Shaping a two-helix minibinder against ribose-5-phosphate isomerase

We begin with a 64-residue minibinder that lays two helices against its target, ribose-5-phosphate isomerase.

Target sequence: MIYIGSDHGGFELKEKIKKILLSWGEKFEDVGNTVLDSSDDYPQYAISVAQETSRDERSGKKFPYPWKDRSKGIILCRSAGGVVVASNKVKGARAVACYDPKQALHARLHNDANVMALSGDWLKDSEIEAILTAYLKTEFSGDQRHIRRLKQIEEYEKK

Starting design: GESEDERERRLNVMAQIIEMMKSILDDIREVLKRDGGKSEESKEDLQDYREMLKEAFKLLPMYL

A model of the two together, with the target as the first chain:
Amino acid sequence: MIYIGSDHGGFELKEKIKKILLSWGEKFEDVGNTVLDSSDDYPQYAISVAQETSRDERSGKKFPYPWKDRSKGIILCRSAGGVVVASNKVKGARAVACYDPKQALHARLHNDANVMALSGDWLKDSEIEAILTAYLKTEFSGDQRHIRRLKQIEEYEKK
Amino acid sequence: GESEDERERRLNVMAQIIEMMKSILDDIREVLKRDGGKSEESKEDLQDYREMLKEAFKLLPMYL
């Protein structure tokens, strides 16, 4: 399942992405805001996306379980920075801001990112579909260097 | 059949994937320029970029 959310700063981009996902036949759940509210605060949406996304991983659906069958988060605000901060407070969430297709590919390959943060202000519209393709279709590499580093993060979260 | 708009979107995504691959090749060039790829850090970087290039290439058939 894809979980998508945004504050007002990411709202327009979120609605564009939902149309792209529909055209691809991809299922998603919009966790909010479902209306444009110029005074809303991003942490509630970031935390909801991260909690829903990480639920399957806490139940055991994590690497090497196939990425296509794992839950995935997409969270948007104006710059992406704040939603990364908020999302990463949730145990099991690995949120990475991605500003182009190469960053989305890298986040998947190296960080096993399960939440992609996007900027409503700083992305090129022409790259949105390539960013989504790289994020949705790239497996985590499984390289022992990356596994070791991710385990260190997991051990910290257990404290 | 594919509409003209759908074809243009598909070709644009292919072009963006190709640009991504070119950017990865530029990253490889920078590592080689730095120290010829000889340090352990550079060997790790090249391994990572090689995998990124392979994975980016796998995305192209989705749009061909």
């Amino acid at each position: 399942m894809i979980y998508i959310g945004s504050d007002h700063g990411g709202f327009e981009l979120k609605e564009k992405i939902k149309k792209i996902l529909l055209s691809w036949g991809e299922k998603f759940e919009d966790v909010g805001n479902t209306v444009l509210d110029s005074s809303d605060d991003y942490p509630q949406y970031a935390i909801s996306v991260a909690q829903e996304t990480s639920r399957d991983e806490r139940s055991g659906k994590k690497f090497p379980y196939p990425w296509k069958d794992r839950s995935k988060g997409i969270i948007l605000c104006r710059s992406a920075g704040g939603v990364v901060v908020a999302s990463n407070k949730v145990k099991g969430a690995r949120a990475v801001a991605c500003y182009d297709p190469k960053q989305a590919l890298h986040a998947r390959l190296h960080n096993d990112a399960n939440v992609m943060a996007l900027s409503g202000d700083w992305l090129k519209d022409s790259e949105i579909e390539a960013i989504l393709t790289a994020y949705l279709k790239t497996e985590f590499s499984g390289d022992q260097r990356h596994i070791r580093r991710l385990k260190q993060i997991e051990e910290y979260e257990k404290k | 059949g594919e509409s003209e708009d759908e074809r243009e979107r598909r070709l644009n995504v292919m072009a963006q994937i190709i640009e991504m691959m070119k950017s990865i090749l530029d990253d490889i060039r920078e590592v080689l320029k730095r120290d010829g790829g000889k340090s352990e850090e550079s060997k790790e970087d090249l391994q990572d970029y090689r995998e990124m290039l392979k994975e980016a290439f796998k995305l192209l058939p989705m749009y061909l």

On binder helix 1, M20 rests against target P101, K102 and L105, while D27 forms a salt bridge with that lysine. On helix 2, D48 pairs with target R145, M52 lies across target K102, L105, H106 and L109, and Y63 hydrogen-bonds to target T133.

All structures and effects on binding here come from computer prediction, with nothing measured. Each mutant is built from, and compared with, the best design so far, which we call the template.

1. We start with M20→I and Q47→L. All told, this mutant is predicted to bind more weakly. The shorter, branched isoleucine still meets target P101 and K102 but no longer reaches L105. Leucine cannot make the hydrogen bond that binder Q47 offered target D143. Either loss could matter, and the starting design remains the template.

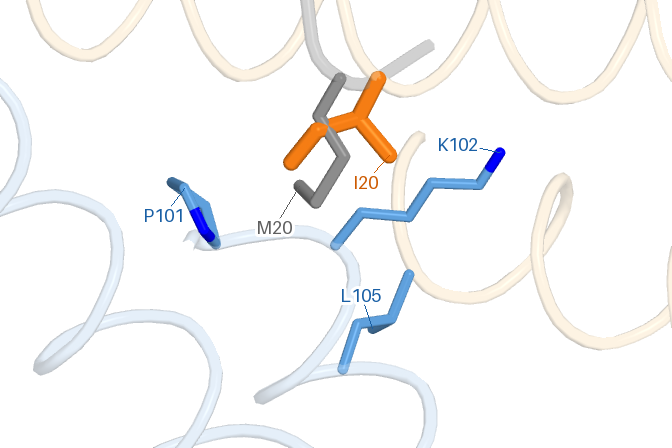
M20→I beside target P101, K102 and L105, with the old side chain gray, the new one orange and target residues blue, as in all the close-ups. Each close-up shows one of several predicted models, with close polar atoms joined by dashes; a bond that most other predictions lack is treated as absent in the text.

2. Next come Q16→N and E51→V, which are thought to leave the binder better able to bind. Asparagine keeps the contact with target E127, adds A130 and hydrogen-bonds to the backbone of S126. Valine touches target L109 as glutamate did, but offers a nonpolar surface that plausibly suits a leucine better. We cannot divide the credit, and both substitutions enter the template.

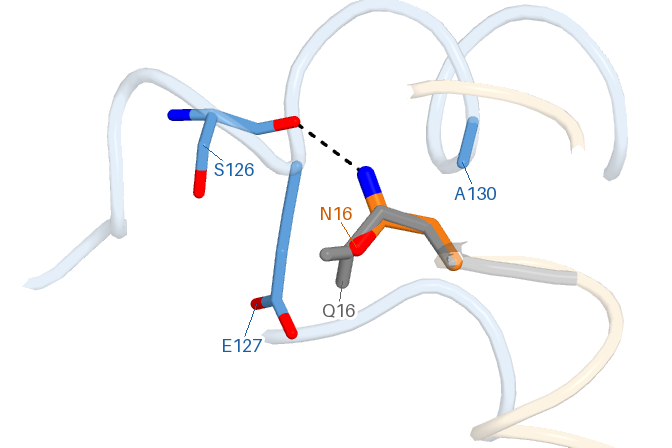
Q16→N with target S126, E127 and A130.

3. With E44→D, M52→Y, L59→V and Y63→M, modelled binding moves sharply downward. Tyrosine gains hydrogen bonds to target H106 and H110 but gives up K102, and aspartate still touches target R145. Meanwhile, valine loses target A134 and methionine lets go of T133. The loosened end of helix 2 may outweigh the new bonds.

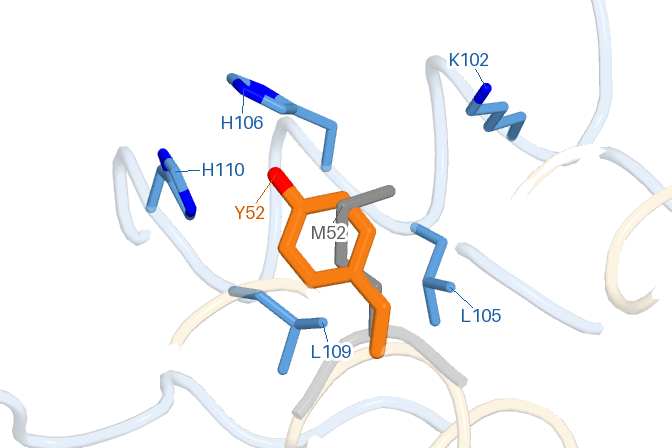
M52→Y among target K102, L105, H106, L109 and H110.

4. The mutant carrying S23→Y and Y63→F is predicted to bind more weakly. The small serine hydrogen-bonded to target K102, which the bulky tyrosine only grazes. Phenylalanine lacks the hydroxyl that bonded to target T133, and here its ring loses contact too. Each helix gives up a hold, so we cannot single out either substitution.

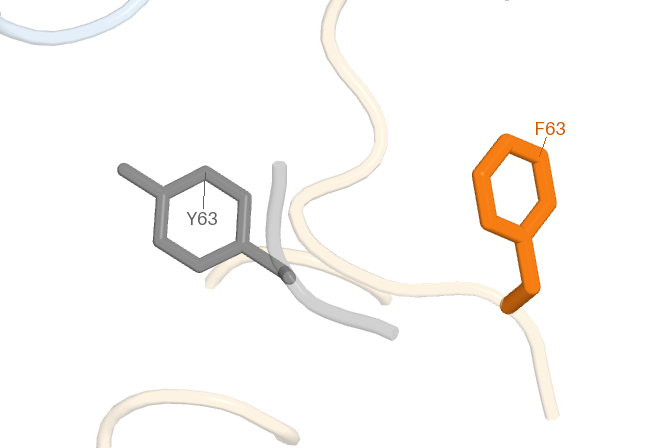
Y63→F, with the old binder laid onto the new pose and no target residue near enough to draw.

5. Together, M20→E, S23→D, A56→V and Y63→N are expected to leave the binder far less able to bind. The model finds no reliable placement, so we have no new contacts to read. One suspect is the charged glutamate, replacing a methionine that covered nonpolar target P101 and L105.

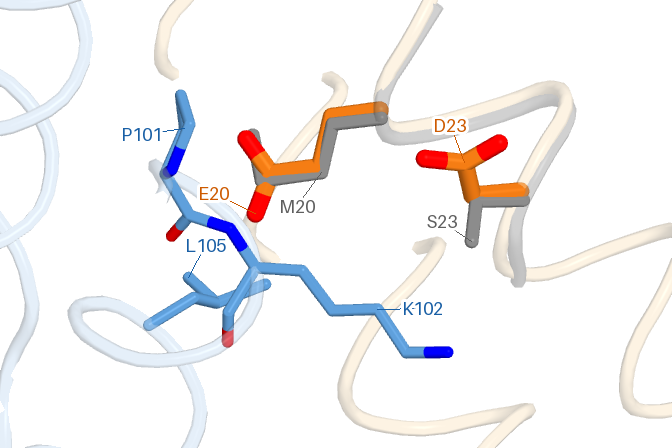
M20→E and S23→D near target P101, K102 and L105.

6. After M20→F, M52→I, A56→M and L59→V, computed binding moves neither up nor down to speak of. The binder shifts. Phenylalanine keeps all of methionine's partners and adds target A134. Isoleucine now meets target L105, T133 and A134, the new methionine reaches A130 and T133, and valine touches target W24 and T133. Helix 1 loses its grip on target S126 and A130, while binder R9 gains a salt bridge to target D125. This looks like an even trade, and we keep the template.

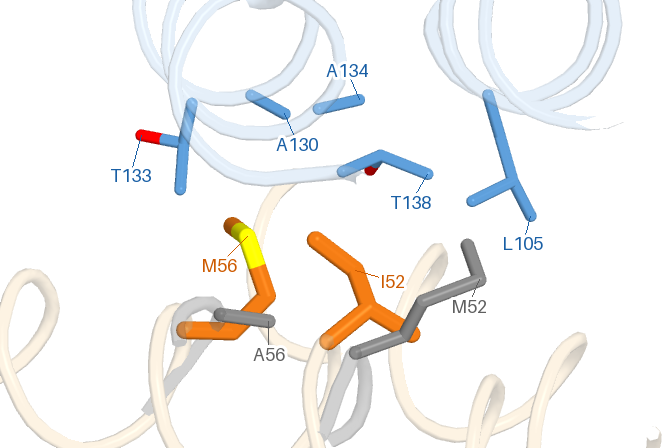
M52→I and A56→M with target L105, A130, T133, A134 and T138, the old binder laid onto the new pose.

7. All told, the V13→I, K22→I mutant is predicted to bind about as well as the template. Isoleucine 13 keeps target E129 but loses A130, and binder position 22 has no lasting target contact either way. A modest nonpolar exchange seems tolerated, but neither substitution is kept.

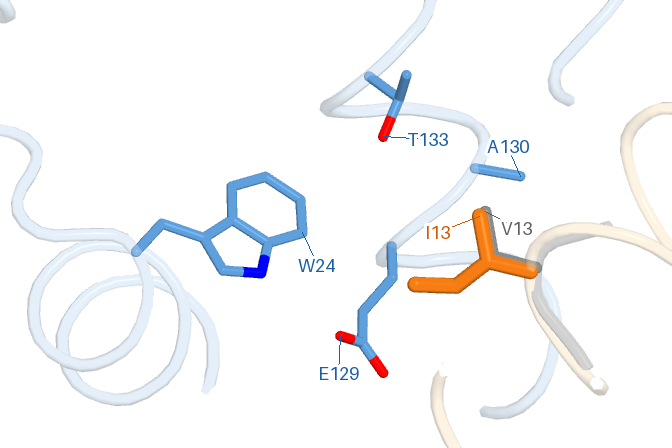
V13→I with target W24, E129, A130 and T133.

8. S23→G with A56→P is thought to leave the binder much less able to bind. Glycine removes the hydrogen bond to target K102, while proline, like the alanine before it, only brushes target L105. Helix 2 actually gains a few contacts, so contacts alone explain little. Glycine loosens helices and proline interrupts their backbone hydrogen bonding, which may be the real cost.

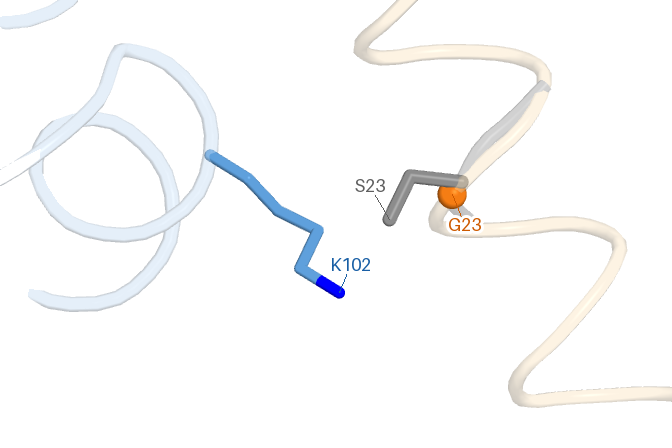
S23→G beside target K102.

9. Per the model, binding after N16→S and M20→N drops steeply. Serine loses the bond to the target S126 backbone and scarcely reaches E127 or A130. Asparagine 20 gains a bond to the target K102 backbone but leaves L105, as does binder M52. A new polar bond seems poor compensation for uncovering that leucine.

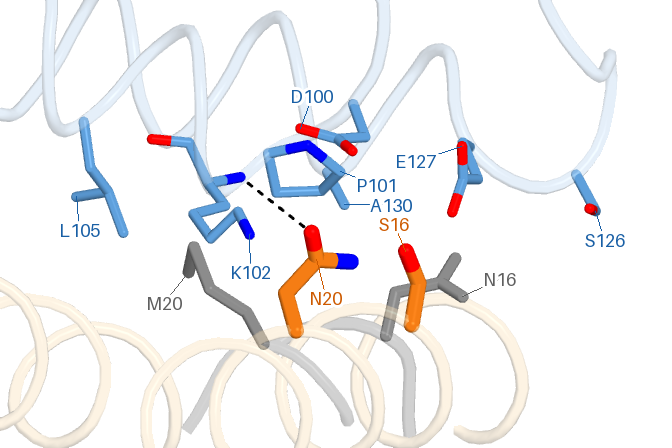
M20→N and N16→S with target D100, P101, K102, L105, S126, E127 and A130.

10. The combination of V13→M, D27→Y, D48→T and E55→M is predicted to bind far more weakly. No trustworthy complex emerges. The two aspartates had formed salt bridges with target K102 and R145, and neutral replacements cannot, which offers a likely explanation without isolating one.

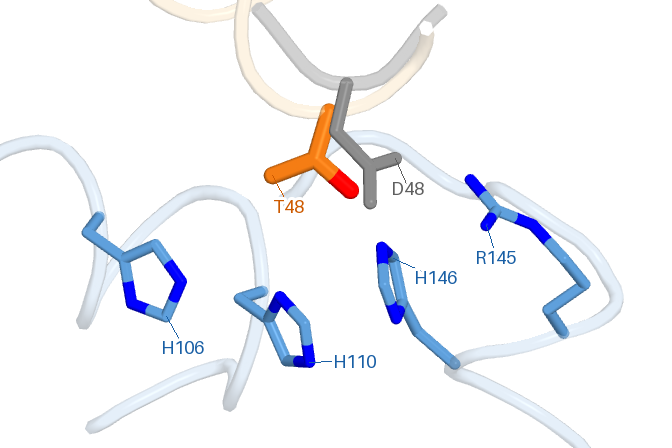
D48→T near target H106, H110, R145 and H146.

11. R9→H and N12→K are expected to leave the binder less able to bind. Histidine still hydrogen-bonds to target E129, but arginine's salt bridge is gone. The long lysine fails to reproduce asparagine's bond to the target S126 backbone. Both changes appear to loosen the start of helix 1.

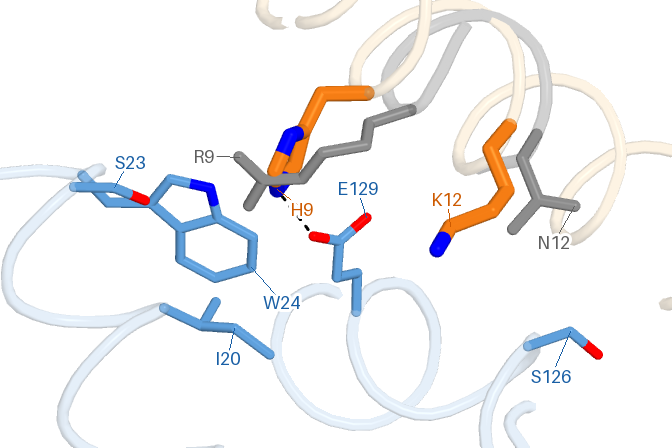
R9→H and N12→K with target I20, S23, W24, S126 and E129.

12. With V13→F, S23→K, D27→T and M62→K, predicted binding falls a long way. Target K102 loses both its hydrogen bond and its salt bridge, and now has a binder lysine nearby. Lysine 62 abandons target T133 and K137. Phenylalanine reaches T133 while binder Y63 loses it, suggesting that the larger ring crowds this spot.

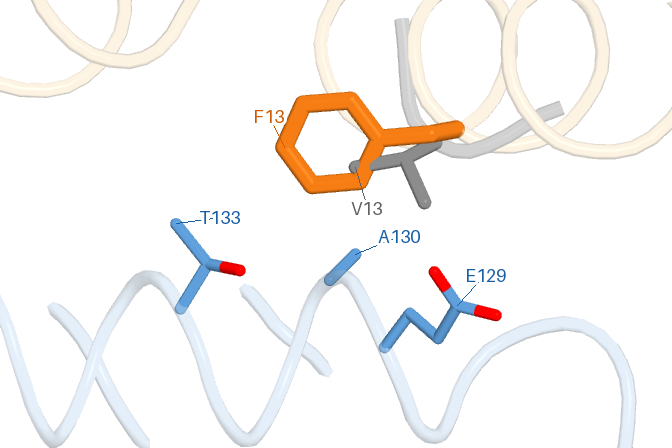
V13→F against target E129, A130 and T133.

13. All told, the E55→Q, P61→A mutant is predicted to bind more strongly. Glutamate touched only target L109. Glutamine also meets L105 and T138, and hydrogen-bonds to both T138 and the K137 backbone. Its neutral amide can donate hydrogen bonds, as a carboxylate cannot. Binder D48 also gains a bond to target H146. Alanine 61 stays clear of the target, but removing proline may steady helix 2, so either substitution could contribute. This becomes the template.

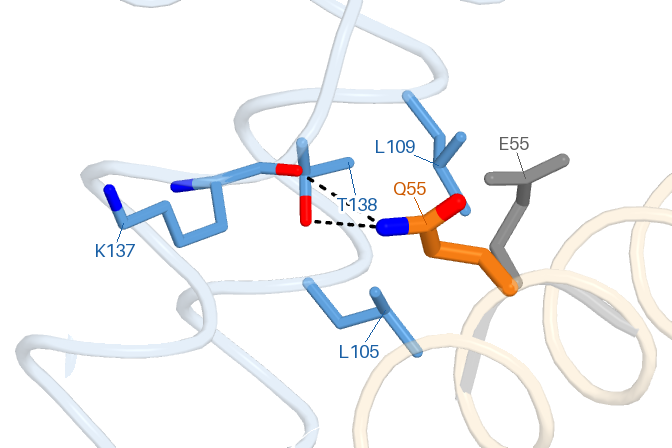
E55→Q with target L105, L109, K137 and T138.

14. N16→Q, V51→M, Q55→R and M62→L are together thought to weaken binding. Glutamine 16 loses the bond to the target S126 backbone, and methionine leaves target L109 for D143. Arginine keeps most of what glutamine 55 touched but drops the hydrogen bond to target T138. Leucine preserves the contact with target K137. The longer side chains seem to fit less precisely.

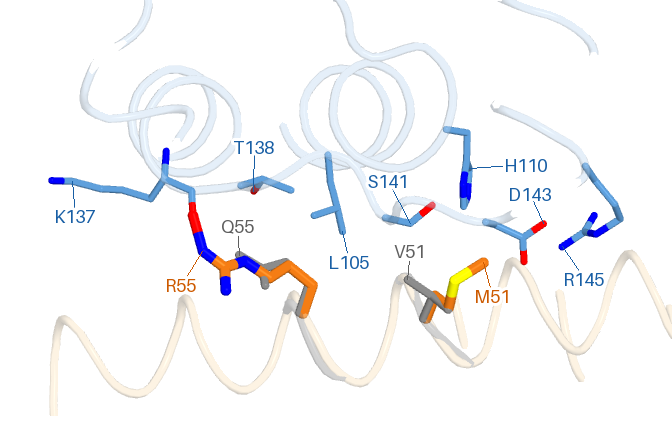
Q55→R and V51→M with target L105, H110, K137, T138, S141, D143 and R145.

15. Per the model, L59→E and Y63→W send binding sharply downward. Glutamate contacts target T133 and A134 and hydrogen-bonds to T138, while tryptophan bonds to T133 and leans on target W24. Yet binder Q55 loses target L109, and other contacts slip. Placing a charge against A134, where leucine sat, may cost more than the new bond returns.

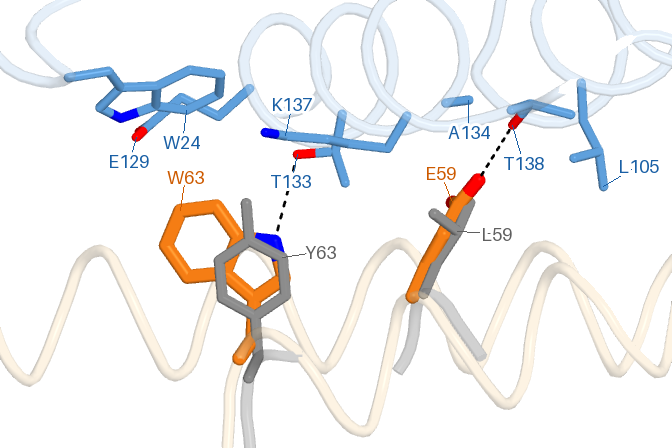
L59→E and Y63→W with target W24, L105, E129, T133, A134, K137 and T138.

16. The V13→H, M20→Q mutant is predicted to bind much more weakly. Glutamine is about as long as methionine, but it is polar and loses target L105. Histidine reaches target T133 while binder Y63 lets go of it, just as we saw with phenylalanine at position 13. Both patterns have accompanied predicted losses before.

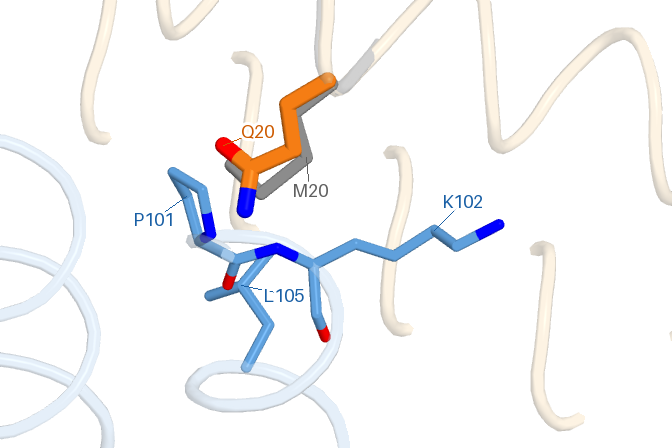
M20→Q beside target P101, K102 and L105.

17. M20→R, Q47→D, D48→S and Q55→E are expected to leave the binder far less able to bind. The model cannot settle on a dependable arrangement. Chemically, we have put a charge by target L105, added an acid near target D143, and removed both the partner of target R145 and the amide that bonded to the target K137 backbone. Any of these could hurt.

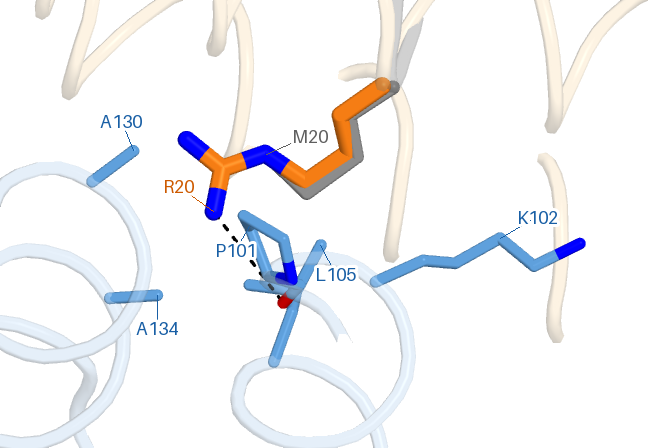
M20→R near target P101, K102, L105, A130 and A134.

18. After A15→G, F57→E, Y63→F and L64→Q, computed binding moves upward. Only position 63 has a lasting target contact, and phenylalanine keeps its ring against target T133 without the hydrogen bond. Binder N16 and Q47 lose their hydrogen bonds too, so the contacts do not explain the gain. Making binder positions 57 and 64 polar may help indirectly. Since Y63→F also appeared in mutant 4, its effect may depend on its company. All four join the template.

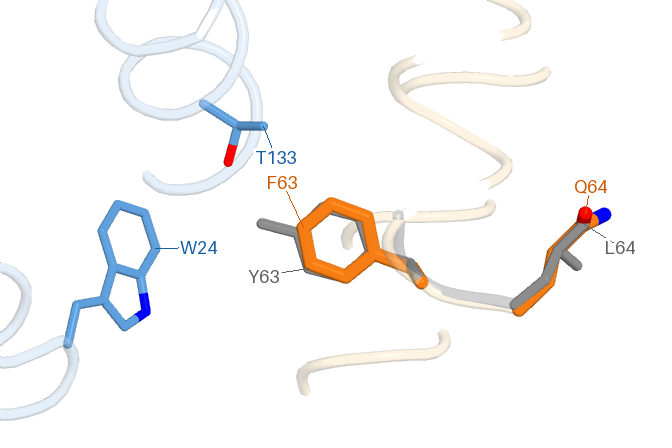
Y63→F and L64→Q with target W24 and T133.

19. The mutant with S23→A, I24→P, E44→V and F63→N is predicted to bind far more weakly. Alanine touches target K102 without hydrogen-bonding, and proline loses that lysine and probably distorts helix 1. Valine still meets target R145, but asparagine hardly reaches T133. Binder M52 and D48 also lose contacts with the target's histidines.

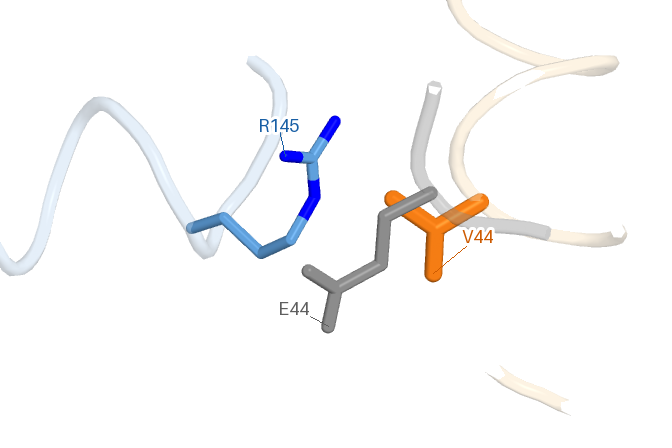
E44→V beside target R145.

The best design overall is therefore mutant 18, carrying A15→G, Q16→N, E51→V, E55→Q, F57→E, P61→A, Y63→F and L64→Q. Its interface is modelled with confidence, and it is predicted to bind far better than the start.

Final design: GESEDERERRLNVMGNIIEMMKSILDDIREVLKRDGGKSEESKEDLQDYRVMLKQAEKLLAMFQ

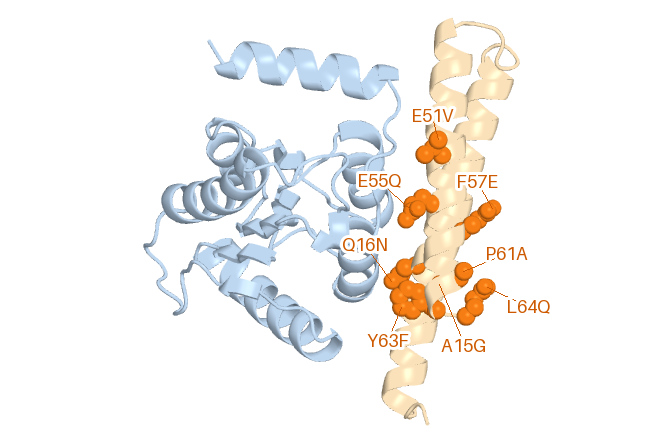
The whole final complex, with the target pale blue, the binder pale orange and the side chains that differ from the start as orange spheres.

So what does this target want? Bearing in mind that substitutions always came in groups, the predictions favor a nonpolar core over target L105 and L109, supplied by binder M20, V51 and M52. Position 20 seems to need a large hydrophobic side chain that reaches L105. They also favor a compact nonpolar residue at binder position 13, leucine at 59 against target A134, and an aromatic ring at 63 against T133.

Around that core, the predictions favor well-matched polar partners: binder S23 and D27 for target K102, D48 for target R145 and H146, asparagines at 12 and 16 near target S126 and E127, and Q55 for target T138 and the K137 backbone. They disfavor polar or charged residues at binder position 20, rings at 13, charge at 59, prolines within the helices, and giving up the salt bridges for extra contacts elsewhere.